# Minibinder variants against a bacterial DUF4248 domain-containing protein

Target sequence: MEDEPVFRIRTYRKKELAHLYCPDITERCAIRTLTHWIKLNKELYAALLHTGYTPRARTFVPKQVSIIVRYLDEP

Starting binder sequence: QSPEDREDGRQLLRWFYRLVDRTRRIDPEAGREVKRRGEALLIATGYSLPALVYVSRQARLALKAAERAAREAAAQ

A model of the two together, with the target as the first chain:
């Protein structure tokens, strides 16, 4: 059994977090996919918008990351 | 049907099958089921990009669930 990297709640660039969720595809595809997953989950999307998130955001602050993890599970 | 959409679709399809394979290594029944459901939806939608995004999410969730169950069983 191998040790797995520990995911931490911190600030992430959107491309960085997208890569963690979608590691086997290109960065552009991963960003598109994560953005789509967020928009499809109405509760998640509403919670993020309440924090000031917009789809154009390039960075997730720790609060936003914790919200994302609550709805999408850890990467 | 942009070139970017075609490329993204190909990557998502490959990723879907990799996630299925990983799930099958841990829980063969879960892997078989997520493959069956995912392929049915892909066929029904003509492998549309929205369907590929959806089935990739479902396959990731299946893998996470299989990994969690395996850890719990090892812990007793």
């Amino acid at each position: 059994m191998e040790d797995e990297p520990v995911f931490r709640i911190r600030t992430y660039r959107k491309k960085e977090l997208a890569h963690l969720y979608c590691p086997d595809i290109t960065e552009r595809c991963a960003i598109r996919t994560l953005t789509h997953w967020i928009k499809l989950n109405k509760e998640l999307y509403a919670a993020l918008l309440h924090t000031g998130y917009t789809p154009r955001a390039r960075t997730f602050v720790p609060k936003q990351v914790s919200i994302i993890v609550r709805y999408l599970d850890e990467p | 049907q942009s070139p970017e959409d075609r490329e993204d679709g190909r990557q998502l399809l490959r990723w879907f099958y990799r996630l299925v394979d990983r799930t099958r290594r841990i829980d063969p029944e879960a892997g078989r089921e997520v493959k069956r459901r995912g392929e049915a939806l892909l066929i029904a939608t003509g492998y549309s990009l929205p369907a590929l995004v959806y089935v990739s999410r479902q396959a990731r969730l299946a893998l996470k669930a299989a990994e969690r169950a395996a850890r719990e069983a090892a812990a007793q």

All structures and effects on binding were computed, and none was measured by experiment.

## Helix 3 at the edge of the interface

The first candidate carried the binder mutation L49E, which was predicted to hurt binding. In the parent, L49 on helix 3 only grazed the target's R32, and with glutamate there the complex could not be modelled reliably. So marginal a contact did not explain the loss.

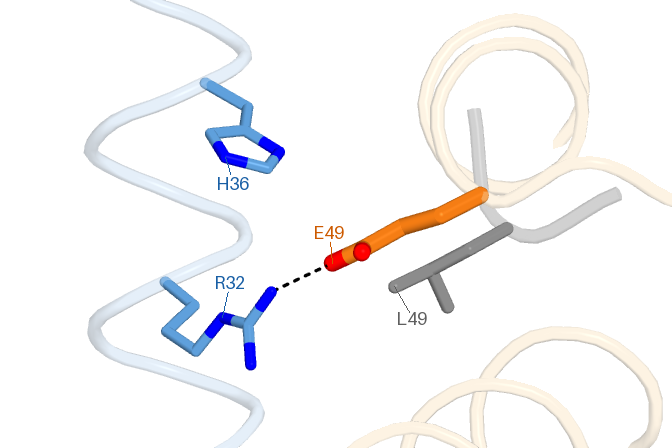
L49E beside target R32 and H36, with the old side chain in gray, the new one in orange and target residues in blue. Only one of the repeated predictions is pictured each time, with dashes for its possible hydrogen bonds; only those that persist from model to model count as bonds in the text.

Predicted binding with L49Q held. Glutamine traded the faint contact with target R32 for an equally faint one with H36. Since this neutral counterpart of glutamate was tolerated, the trouble with L49E may have been its charge. The starting design remained the parent.

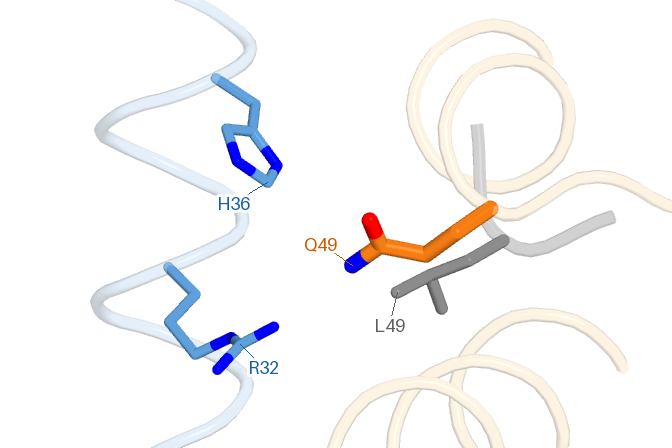
L49Q with target R32 and H36.

## Helices 1 and 3 around target Y21 and W37

Together, E4A and R60E appeared to impair modelled binding severely. Binder E4, on helix 1, had rested against target R28. Binder R60, on helix 3, had lain against target Y21 and W37 while hydrogen bonding to the backbone of L72 and E74. The candidate had no dependable binding mode. Glutamate may have been repelled by the target's acidic D73 and E74, but neither mutation was tested alone.

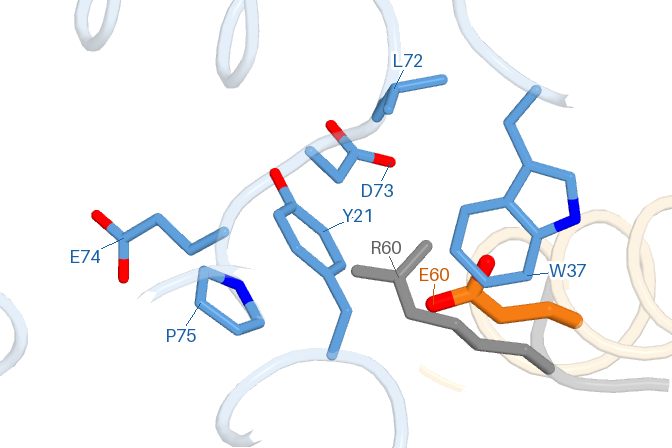
R60E with target Y21, W37 and L72 through P75.

The candidate combining Q11Y and W15I had far weaker predicted binding than the parent. On helix 1, Q11 had packed against target I25, T26 and C29 and hydrogen bonded to T26, including its backbone. Binder W15 had covered target Y21, C22, D24, I25 and W37. No convincing complex emerged, perhaps because a polar anchor and a broad packing surface were altered at once.

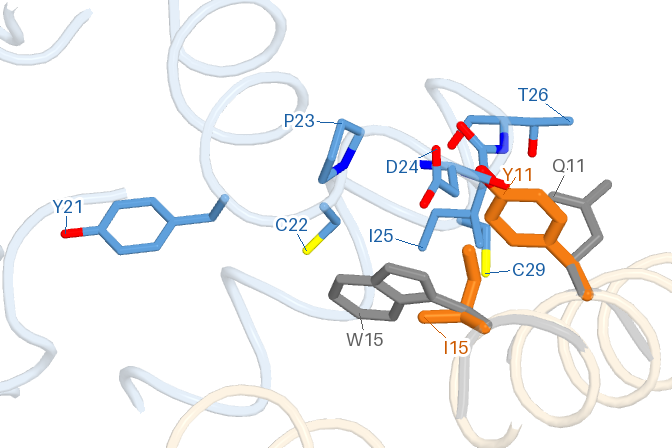
W15I and Q11Y laid onto the parent's pose, with target Y21 through T26 and C29.

R60V was expected to strengthen binding greatly. Valine gave up the arginine's packing and backbone hydrogen bonds and merely brushed target W37. Elsewhere, binder R57 gained a hydrogen bond to the backbone of target L72, while binder K64 stopped packing against target P75. Partly burying a charge at position 60 may have cost more than the arginine's contacts repaid. This candidate became the parent.

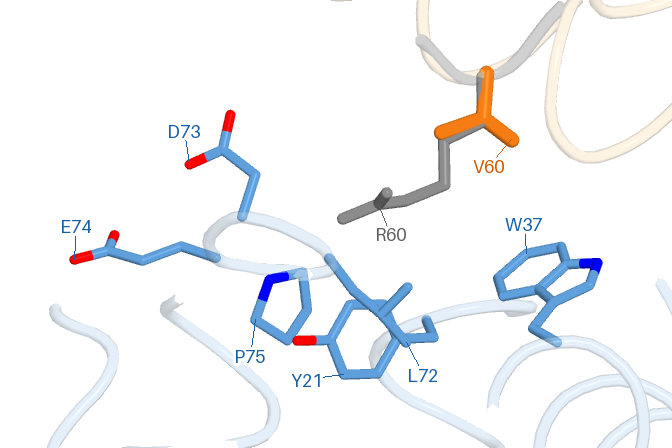
R60V with target Y21, W37 and L72 through P75.

The W15L mutation hurt computed binding badly. In the new parent, W15 packed against target C22, D24, I25 and W37 and donated a hydrogen bond to D24. With leucine, the binder could not be placed with confidence. Hydrophobicity alone seemed insufficient here, and a short, branched side chain may have fitted this surface poorly.

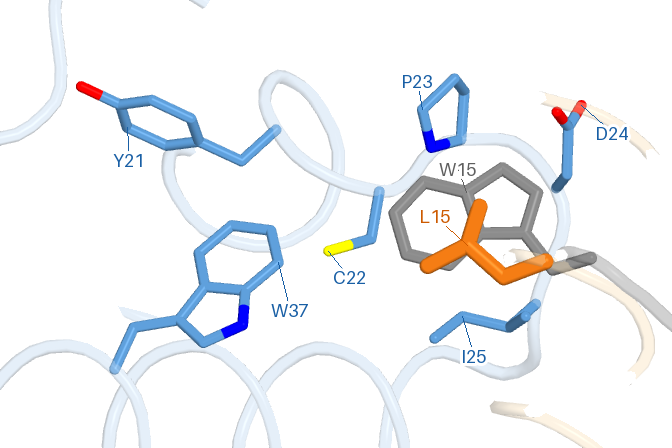
W15L with target Y21 through I25 and W37.

Predicted binding with R57K worsened sharply. The arginine, on helix 3, had packed against target W37 and L72 and hydrogen bonded to the L72 backbone. Lysine kept only the W37 contact. Because the positive charge was preserved, the result suggested that reaching L72 mattered more than charge.

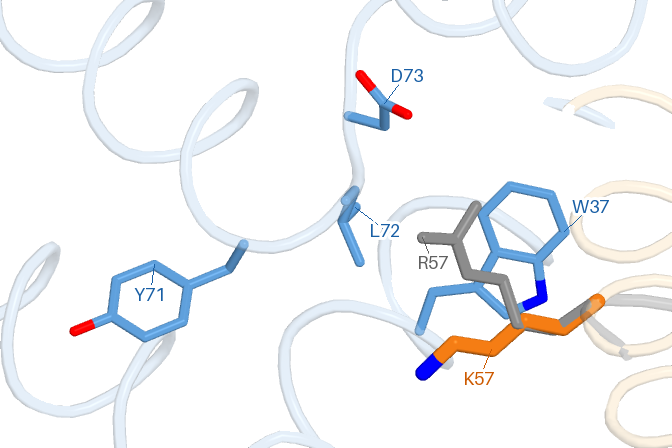
R57K with target W37, Y71, L72 and D73.

R57A appeared to impair modelled binding heavily. Alanine also touched target W37 but not L72, and the backbone of binder V53 lost its hydrogen bond to W37. New packing of binder L49 against target R32, and of binder V60 against W37, evidently did not compensate. The parent kept R57.

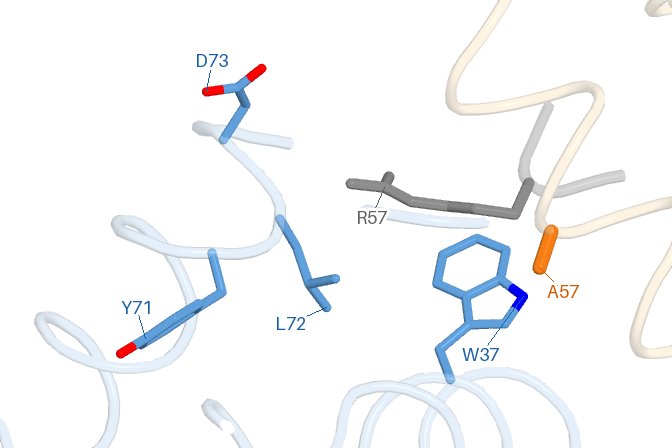
R57A with target W37, Y71, L72 and D73.

## The target helix around R32 and the loop before it

For the D5E candidate, predicted binding was on par with the parent's. Binder D5, early in helix 1, had formed a salt bridge with target R32, whereas the longer glutamate found no lasting partner. That bridge therefore seemed to contribute little. The mutation was not carried forward.

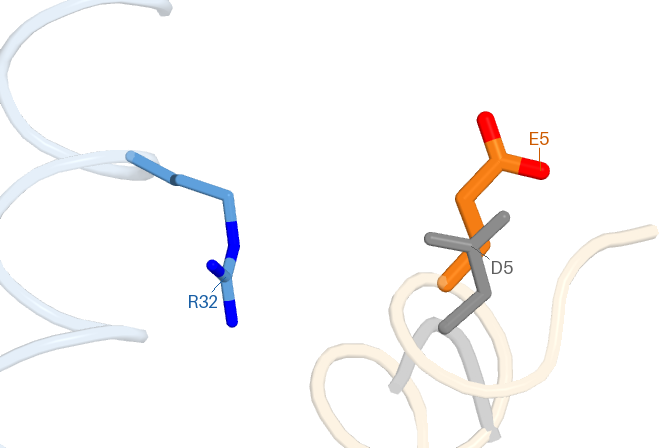
D5E with target R32.

D8W and R57L together were expected to strengthen binding. On helix 1, D8 had touched target C29 and formed a salt bridge with R32. Tryptophan instead spread across C29, R32 and H36 and hydrogen bonded to T33, using both its broad ring and its polar NH. Binder L57 kept the packing against target W37 and L72 without the arginine's hydrogen bond.

Binder S56 also gained a hydrogen bond to target W37, binder V60 settled against that same residue, and binder K64 returned to target P75, while binder L12 left target C29. This comparison alone could not divide the credit between the mutations, and both passed into the new parent.

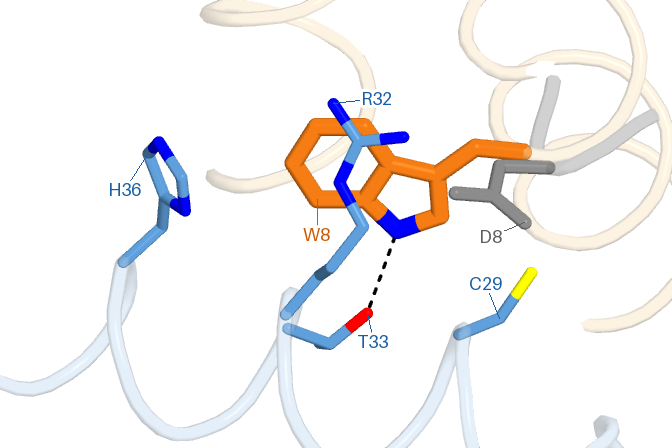
D8W with target C29, R32, T33 and H36.

The W15R mutation was predicted to hurt binding severely. Arginine still packed against target C22, D24 and I25, formed a salt bridge with D24 and hydrogen bonded to the Y21 backbone. However, it lost the contact with target W37, and binder R22 lost its own bridge to D24. The new charge may simply have displaced an existing ion pair, at a site better suited to a nonpolar group.

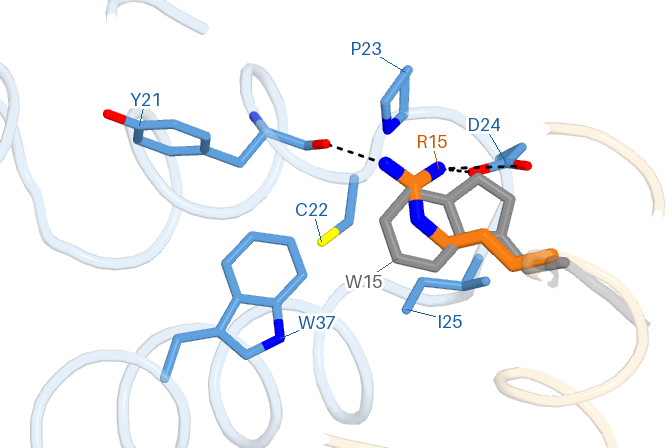
W15R with target Y21 through I25 and W37.

Computed binding with D5E and V53F worsened greatly. Binder E5 again lost the bridge to target R32. On helix 3, F53 kept the valine's packing against target H36 and its backbone hydrogen bond to W37, and added T33. However, binder W8 came away from H36, and binder W15 lost its hydrogen bond to target D24. As D5E had been neutral in an earlier parent, crowding by phenylalanine was the likelier cause.

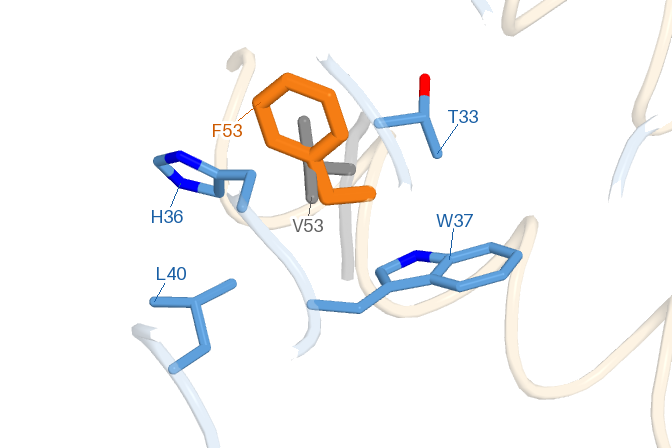
V53F with target T33, H36, W37 and L40.

W8T appeared to weaken modelled binding by a wide margin. Threonine touched target C29 and hydrogen bonded to R32, but lacked the ring's packing against R32 and H36 and its hydrogen bond to T33. Although binder L12 picked up a contact with T33, threonine was probably too small to cover this face of the target helix.

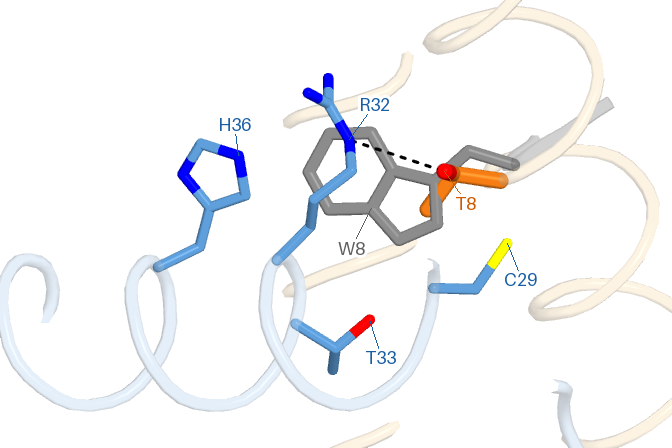
W8T with target C29, R32, T33 and H36.

The W8D candidate had weaker predicted binding than the parent. The restored aspartate touched target C29 and formed salt bridges with R28 and R32, which may explain why it lost less than threonine. It did not reach T33 or H36, and binder L57 slipped off target L72. This reversion isolated position 8 and showed that, alongside L57, the predictions preferred tryptophan, which stayed in the parent.

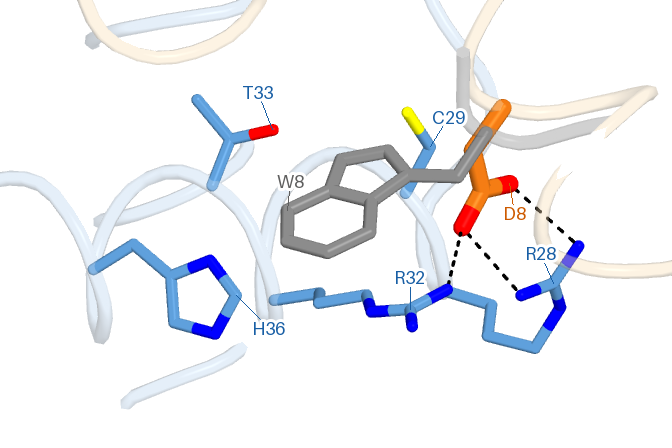
W8D with target R28, C29, R32, T33 and H36.

## The target's D24 loop, W37 and C-terminal tail

R18N was expected to leave binding about unchanged. At this helix 1 position, both arginine and asparagine made only glancing contact with target D24, so there seemed little to lose or gain. The parent retained R18.

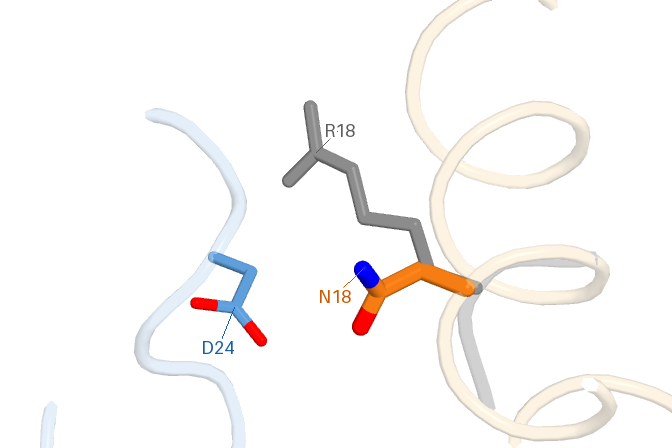
R18N with target D24.

The paired mutations S56W and K64R hurt predicted binding badly. On helix 3, S56 had hydrogen bonded to target W37, while K64 had packed against target D73 and P75 and hydrogen bonded to the E74 backbone. The candidate yielded no trustworthy complex. Tryptophan may not have fitted in the serine's space, but its effect could not be separated from that of K64R.

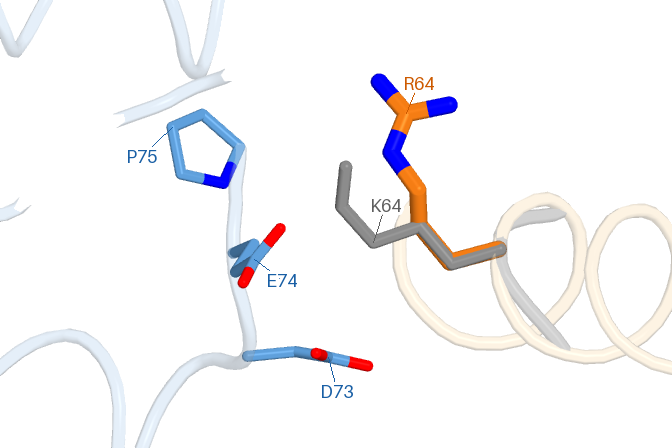
K64R laid onto the parent's pose, with target D73, E74 and P75.

Modelled binding with W15M and L61A held. Methionine kept the packing against target C22 and I25 but not the contacts with D24 and W37. On helix 3, L61 had only skimmed target L72 and D73, and alanine made no persistent contact. Binder R22 lost its bridge to target D24 and binder K64 its hydrogen bond to target E74, while binder L12 and R18 gained packing against target T33 and D24, respectively. Flexible, uncharged methionine may have adapted where other replacements could not, although L61A could have masked a cost. Neither mutation was kept.

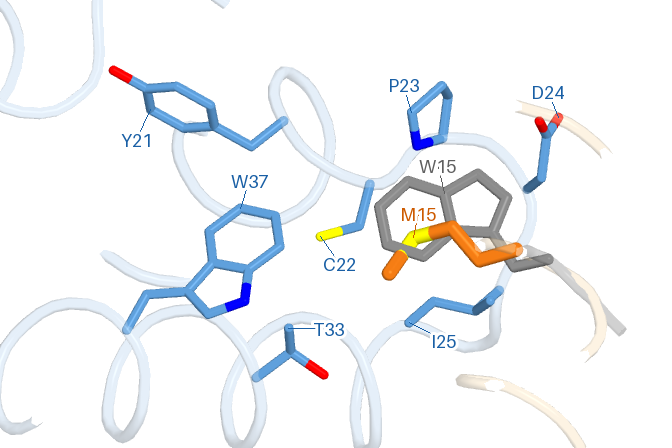
W15M with target Y21 through I25, T33 and W37.

V60W appeared to improve computed binding. Valine had touched only target W37, whereas tryptophan packed against Y21, W37 and P75 and hydrogen bonded to the L72 backbone. It thus recovered much of the original arginine's reach without the charge, a plausible reason for the gain. Binder L12, R18 and V53 gained packing against target T33, D24 and L40, respectively. The improvement came despite the loss of polar links from binder W15 and R22 to target D24, and from the V53 backbone to target W37. The mutation was kept.

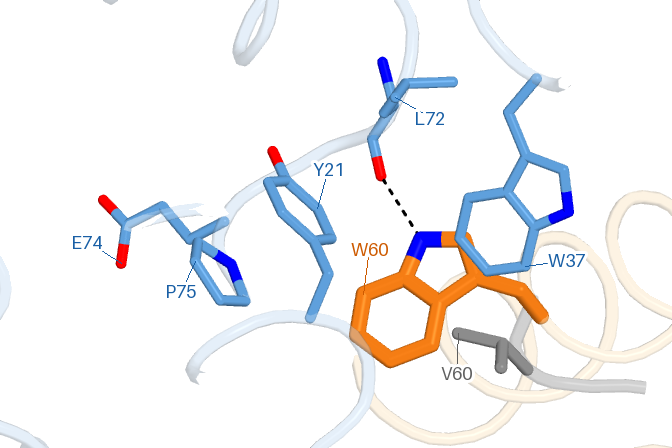
V60W with target Y21, W37, L72, E74 and P75.

## The whole interface

The best design overall carried D8W, R57L and R60W relative to the start. Its predicted binding was far better than the starting design's, and its interface was modelled with confidence.

Final binder sequence: QSPEDREWGRQLLRWFYRLVDRTRRIDPEAGREVKRRGEALLIATGYSLPALVYVSLQAWLALKAAERAAREAAAQ

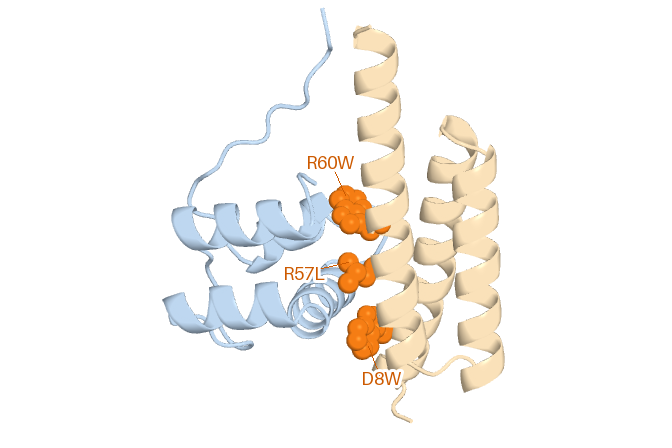
The whole final complex, with the target in pale blue, the binder in pale orange and side chains that differ from the start as orange spheres.

On binder helix 1, the predictions favored tryptophan at position 8, lying across target C29, R32, T33 and H36. At position 15 they favored a large, uncharged side chain against the target's C22 to I25 loop, either tryptophan or possibly methionine. Between these, binder Q11 hydrogen bonded to target T26, though it was never varied alone.

On helix 3, they favored an uncharged residue at position 60, best of all tryptophan, among target Y21, W37 and P75. Position 57 did best with side chains that could reach beyond target W37 to L72, namely arginine or, alongside W8, leucine, which in the final complex lay against W37 and L40 instead. Binder V53, S56 and K64 completed this face, while positions 5, 18 and 61 seemed tolerant of the replacements tried.

The predictions disfavored charge at position 60, glutamate at 49, small residues at 8, arginine or branched aliphatic residues at 15, and lysine or alanine at 57. Bulky rings at 53 and 56 also looked best avoided, though that evidence came only from paired mutations.